User: How does this minibinder sit on its target, the F5/8 type C domain of the non-catalytic subunit of pseutarin-C, a venom prothrombin activator from Pseudonaja textilis?

Target: CKLPMGLASGIIQDSQISASGHVGYWEPKLARLNNTGKYNAWSIIKKEHEHPWIQIDLQRQVVITGIQTQGTVQLLQHSYTVEYFVTYSEDGQNWITFKGRHSETQMHFEGNSDGTTVKENHIDPPIIARYIRLHPTKFYNRPTFRIELLGC

Starting design: QREREAKRFRRDYRKKYRELKEAGSEKQARILARAAKNPKFMEIVRLLNKIGEKNAYEQLAAVIIDKRYYMGEPIESILDRHLRLAEKKLQ

This is the structural model for those sequences.
């Protein structure tokens, strides 16, 4: 199953999207794939010793099989997340780090290389959870996301 | 030509500056005033218009204010970067 779960379409409501913080008007609710406008993504300034994340509460246990990401462009300036890892949770308090089939260390997903192109990553084995967090670890300019989740 | 562009730039500056002052956005207005003294500001607007960016002045002013006010970036750095980006796009 690889159906869009509703970030781009708006089925996932603004109240379901949260983050560790954001800069200016680049609010978590804007982190929707293919979003447009003056401020059209979630973005944050990563300060030393801070661990940025964005979270989607799917409000029930779901099966997640993929993640699509984009960065953004503002007056020709690209901002995007180059690498991230994923955690997930049933209760929003106890978090499991996704490790893939290697199972020993957290899996680092390749992210974007520009501010416009959609990058799709497969989640194998599937994540079964209510909450998912993406954690930027490398970025160009600023950690930045527009997202769609794929699953059932 | 260039004289019309300069008049348009000054008109847009005055409009935006007044808007910020009326909104009580004193720090943002000061940022705009300082940025407008740098000739790169007008040059970037000119290049953005050639590229076809709509509302080039308003967009660049917002970026300068946001990056300076919320992100702490020096005005000169913002202008240098956007000048390079606009020049590259037109080459």
């Amino acid at each position: 199953c690889k159906l869009p779960m509703g970030l781009a379409s708006g089925i996932i409501q603004d109240s379901q999207i949260s983050a560790s913080g954001h800069v200016g008007y680049w609010e978590p609710k804007l982190a929707r794939l293919n979003n447009t406008g003056k401020y059209n993504a979630w973005s944050i300034i990563k300060k030393e010793h801070e661990h940025p994340w964005i979270q989607i509460d799917l409000q029930r246990q779901v099966v997640i099989t993929g993640i699509q990401t984009q960065g953004t462009v503002q007056l020709l300036q690209h901002s995007y997340t180059v690498e991230y890892f994923v955690t997930y949770s049933e209760d929003g308090q106890n978090w499991i780090t996704f490790k893939g089939r290697h199972s020993e260390t957290q899996m680092h997903f390749e992210g974007n290389s520009d501010g416009t192109t959609v990058k799709e990553n497969h989640i194998d084995p599937p994540i079964i959870a209510r909450y998912i967090r993406l954690h930027p670890t490398k970025f160009y300019n600023r950690p930045t996301f527009r997202i769609e989740l794929l699953g059932c | 030509q260039r004289e019309r562009e300069a008049k348009r730039f000054r008109r847009d500056y005055r409009k935006k500056y007044r808007e910020l002052k009326e909104a009580g956005s004193e720090k943002q207005a000061r940022i705009l005033a300082r940025a407008a003294k740098n000739p790169k500001f007008m040059e970037i607007v000119r290049l953005l218009n050639k590229i076809g960016e709509k509302n080039a002045y308003e967009q660049l002013a917002a970026v300068i204010i946001d990056k300076r006010y919320y992100m702490g970036e020096p005005i000169e750095s913002i202008l240098d970067r956007h000048l390079r980006l606009a020049e590259k796009k037109l080459q």

Reply: The binder's Leu48, Gln59, Leu60, Val63 and His82, from helices 3 to 5, surround target Leu75. Helix 5 also meets target Leu76 and Gln77, while helix 4 reaches the target loops bearing Val23, Tyr39 and Arg142. All structures and binding changes here are computed predictions, not laboratory measurements.

User: With that design as the baseline, what does Leu48→Ile do in helix 3, where the leucine touches target Leu75?

Reply: The calculation disfavors it. Isoleucine still meets Leu75, but binder Asp66 moves its hydrogen bond from target Tyr39 to Trp26 and Gln74. A side chain that branches beside the backbone may fit this helix less well.

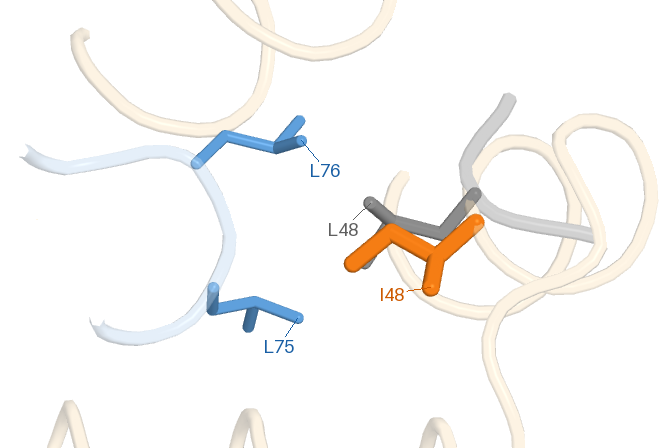
Leu48→Ile beside Leu75 and Leu76, with the old side chain gray, the new one orange and target residues blue. Dashes in these pictures mark polar contacts in a single prediction; the description keeps to bonds found in a majority of the models.

User: Binder Leu60, in helix 4, also rests against target Leu75. What about Leu60→Met?

Reply: The model finds binding about as likely, so the baseline stays. Methionine keeps the contact, probably because it is flexible, nonpolar and close to leucine in size.

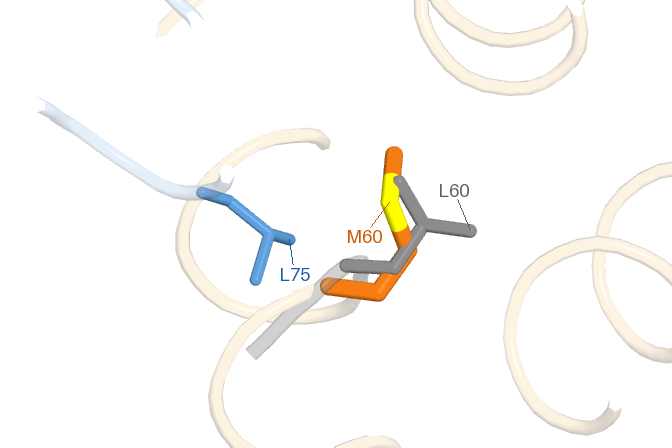
Leu60→Met beside target Leu75.

User: And Leu60→Phe, at that same contact?

Reply: This design is far less likely to bind, by the model. The ring reaches target Leu75, but binder His82 no longer does, suggesting that rigid bulk disturbs the surrounding cluster.

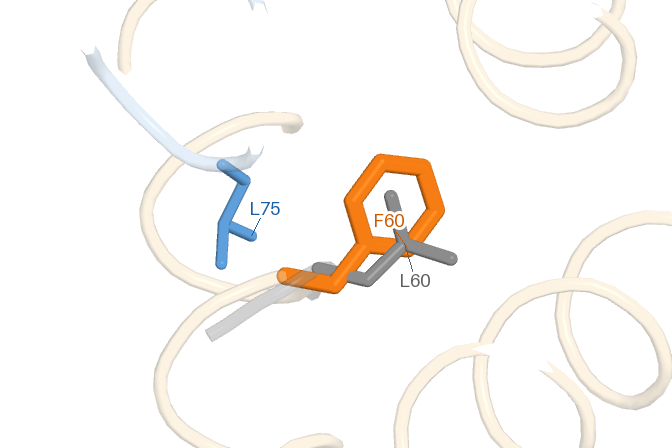
Leu60→Phe beside target Leu75.

User: In helix 5, binder Lys89 lies against target Leu76. How does Lys89→Trp fare?

Reply: It is strongly disfavored by the calculation. Tryptophan still touches Leu76, and binder Asp66 and Tyr70 gain contact with target Tyr25, so the contacts do not explain the drop.

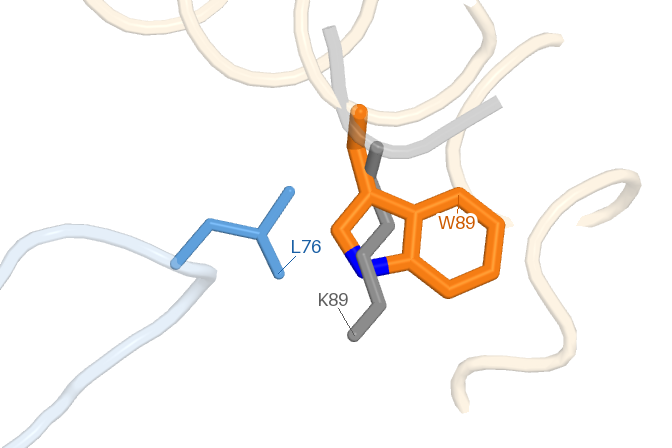
Lys89→Trp beside target Leu76.

User: On the same helix, Leu85 meets target Leu76 and Gln77. What follows from Leu85→Gln?

Reply: Predicted binding becomes far less likely. The model cannot place this binder reliably, so there are no new contacts to describe. A polar amide may be a poor partner for the target's leucine.

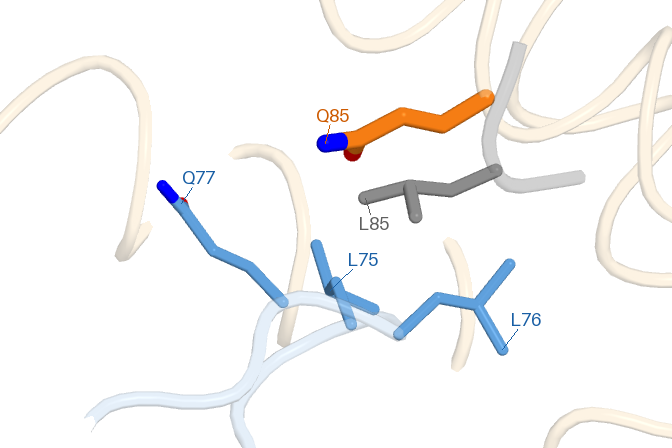
Leu85→Gln with target Leu75, Leu76 and Gln77.

User: Binder Lys67, in helix 4, sits near target Arg142, which is also positive. What does Lys67→Tyr do?

Reply: The calculation strongly favors this replacement, and it enters the baseline. Tyrosine hydrogen bonds to target Asn141 and Arg142, plausibly turning repulsion into attraction. Elsewhere, binder Leu48 gains target Leu76 and binder Glu53 gains target Leu75, while the binder's His82 and Lys89 lose touch with those leucines.

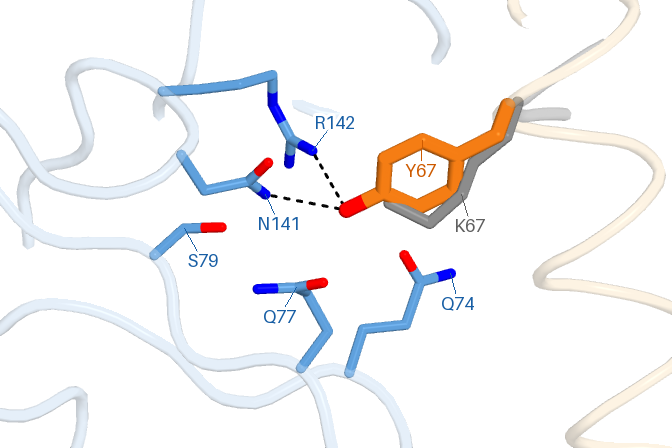
Lys67→Tyr with target Gln74, Gln77, Ser79, Asn141 and Arg142.

User: Binder Leu48 now touches target Leu75 and Leu76. What about Leu48→His?

Reply: The prediction is essentially unchanged, and leucine stays. Histidine touches both target leucines, and binder Glu58 forms a salt bridge with target Lys38. Position 48 apparently tolerates some polarity.

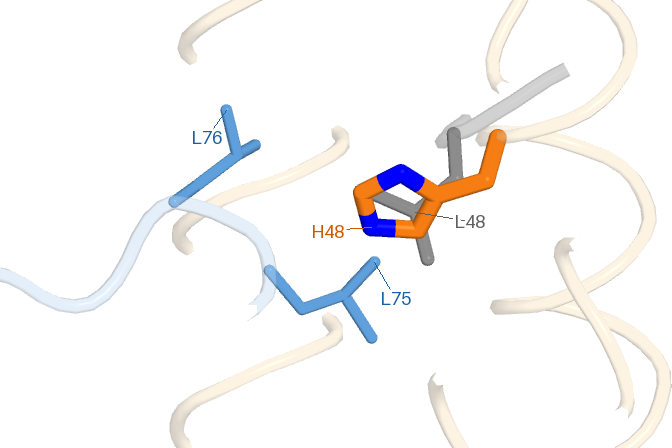
Leu48→His beside target Leu75 and Leu76.

User: In helix 4, binder Tyr70 lies on target Gly24 and Tyr25, hydrogen bonding to the latter. How does Tyr70→Asn compare?

Reply: It is less likely to bind, by the model. Asparagine retains only the Gly24 contact, and binder Asp66 loses target Tyr39. The small amide probably covers too little of the loop.

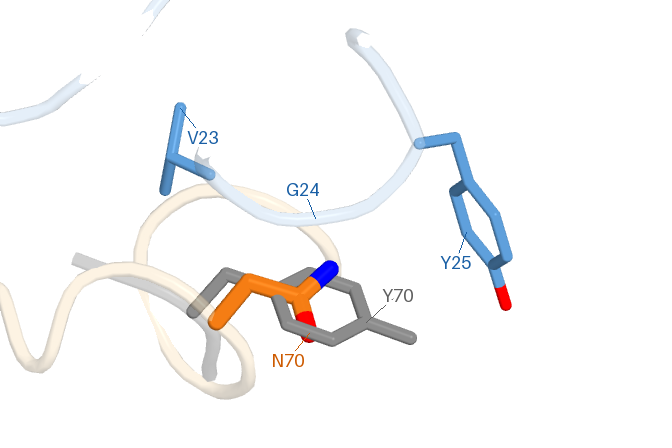
Tyr70→Asn with target Val23, Gly24 and Tyr25.

User: And Tyr70→Phe, against that same loop?

Reply: This step is favored by the calculation, so Phe70 joins Tyr67 in the baseline. The ring covers target Gly24 and Tyr25 without the hydrogen bond. Together with the asparagine result, this suggests that the aromatic surface matters and the hydroxyl is dispensable, perhaps even costly to bury.

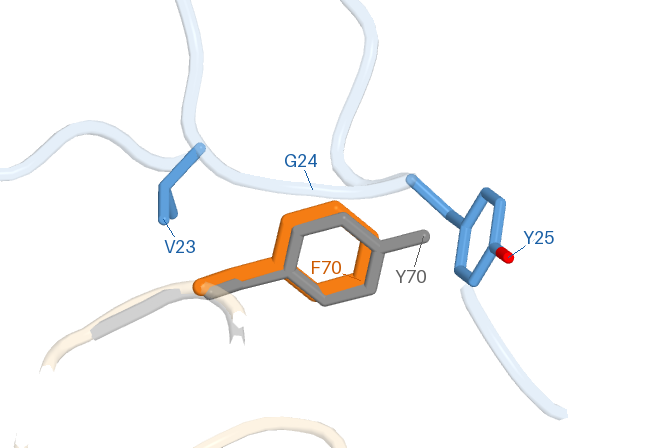
Tyr70→Phe with target Val23, Gly24 and Tyr25.

User: Binder Leu85 currently leans on target Leu76. What happens with Leu85→Val?

Reply: By the model, binding is much less likely. Valine still touches Leu76, but binder Leu48 loses that contact, and binder Arg81 loses its hydrogen bond to target Gln77. Since glutamine also fares badly, the position seems to need both reach and nonpolar character.

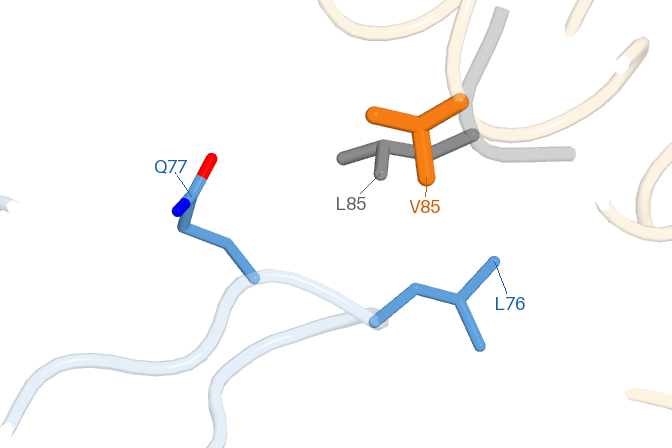
Leu85→Val beside target Leu76 and Gln77.

User: What about Leu48→Val, where the binder's leucine spans target Leu75 and Leu76?

Reply: The calculation disfavors that step. Valine reaches only Leu75, and binder Asp66 again trades target Tyr39 for Trp26. Valine and isoleucine both branch beside the backbone, whereas leucine and histidine do not, so shape may matter more than polarity here.

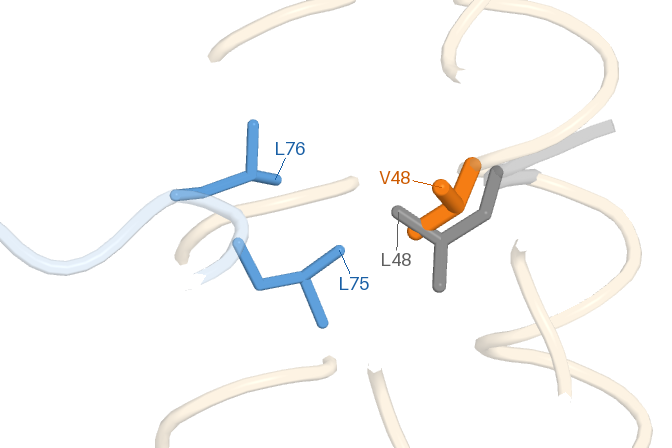
Leu48→Val beside target Leu75 and Leu76.

User: And Leu60→Val, at the binder's contact with target Leu75?

Reply: It is slightly disfavored by the calculation. Valine keeps the contact, though binder Leu48 loses target Leu76 and binder Glu53 loses target Leu75. A smaller side chain seems easier to accommodate here than phenylalanine's ring.

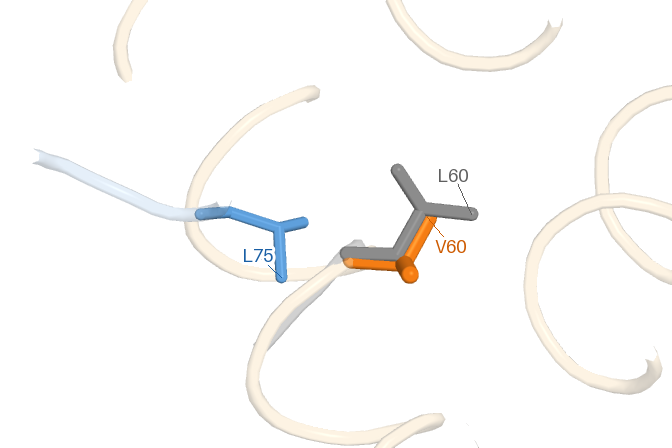
Leu60→Val beside target Leu75.

User: Binder Met71, in helix 4, nestles among target Val23, Ile45 and Arg142. What does Met71→Trp do?

Reply: The model makes this design far less likely to bind. Tryptophan meets the same residues, but binder Tyr67 loses its hydrogen bond to target Arg142, and binder Phe70 leaves target Tyr25. The large ring probably displaces its neighbors.

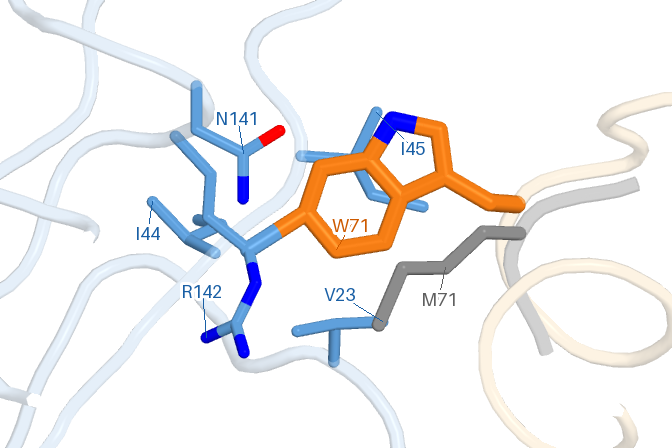
Met71→Trp with target Val23, Ile44, Ile45, Asn141 and Arg142.

User: Binder Ala62, also in helix 4, only grazes target Lys38 and Tyr39. How does Ala62→Asp fare?

Reply: The calculation favors it slightly, and it is carried forward. Aspartate forms a salt bridge with Lys38. The gain may be small because water competes for both charges.

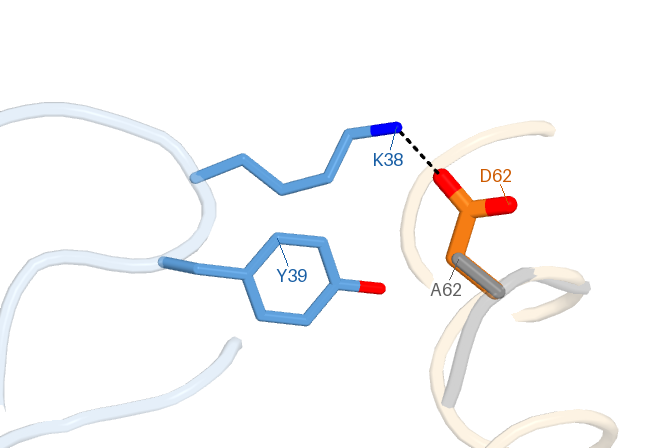
Ala62→Asp beside target Lys38 and Tyr39.

User: With binder Asp62 paired to target Lys38, what about Asp62→Glu?

Reply: The model has no real preference, so aspartate stays. Glutamate makes the same salt bridge, suggesting that charge matters more than length.

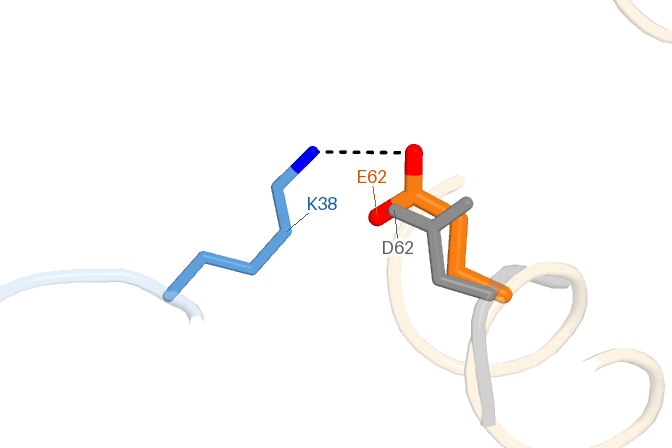
Asp62→Glu beside target Lys38.

User: Which design comes out best overall?

Reply: The one carrying Lys67→Tyr, Tyr70→Phe and Ala62→Asp. By the model, it is far more likely to bind than the start, and its interface is predicted with confidence.

Final design: QREREAKRFRRDYRKKYRELKEAGSEKQARILARAAKNPKFMEIVRLLNKIGEKNAYEQLADVIIDYRYFMGEPIESILDRHLRLAEKKLQ

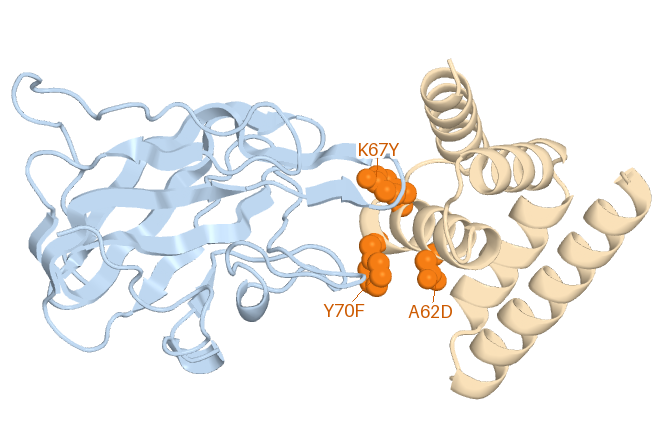
The final complex, with the target pale blue, the binder pale orange and side chains that differ from the start as orange spheres.

User: What does this target want from a binder?

Reply: The predictions favor close, largely nonpolar packing around target Leu75 and Leu76. On the binder, that means leucine at 85, leucine or methionine at 60, and leucine or histidine at 48. Along helix 4, they favor tyrosine at 67 for hydrogen bonds to target Asn141 and Arg142, phenylalanine at 70 over target Gly24 and Tyr25, methionine at 71 and, mildly, an acid at 62 facing target Lys38. Binder Glu53, Gln59, Val63, Asp66 and Arg81 also line the interface, but no replacement tests them.

The predictions disfavor lysine at binder position 67, bulky rings at 60, 71 and 89, valine at 48, 85 and (slightly) 60, isoleucine at 48, and polar amides at 70 and 85. Many of these still touch their target partners, so a replacement is best judged by its effect on the whole modelled interface.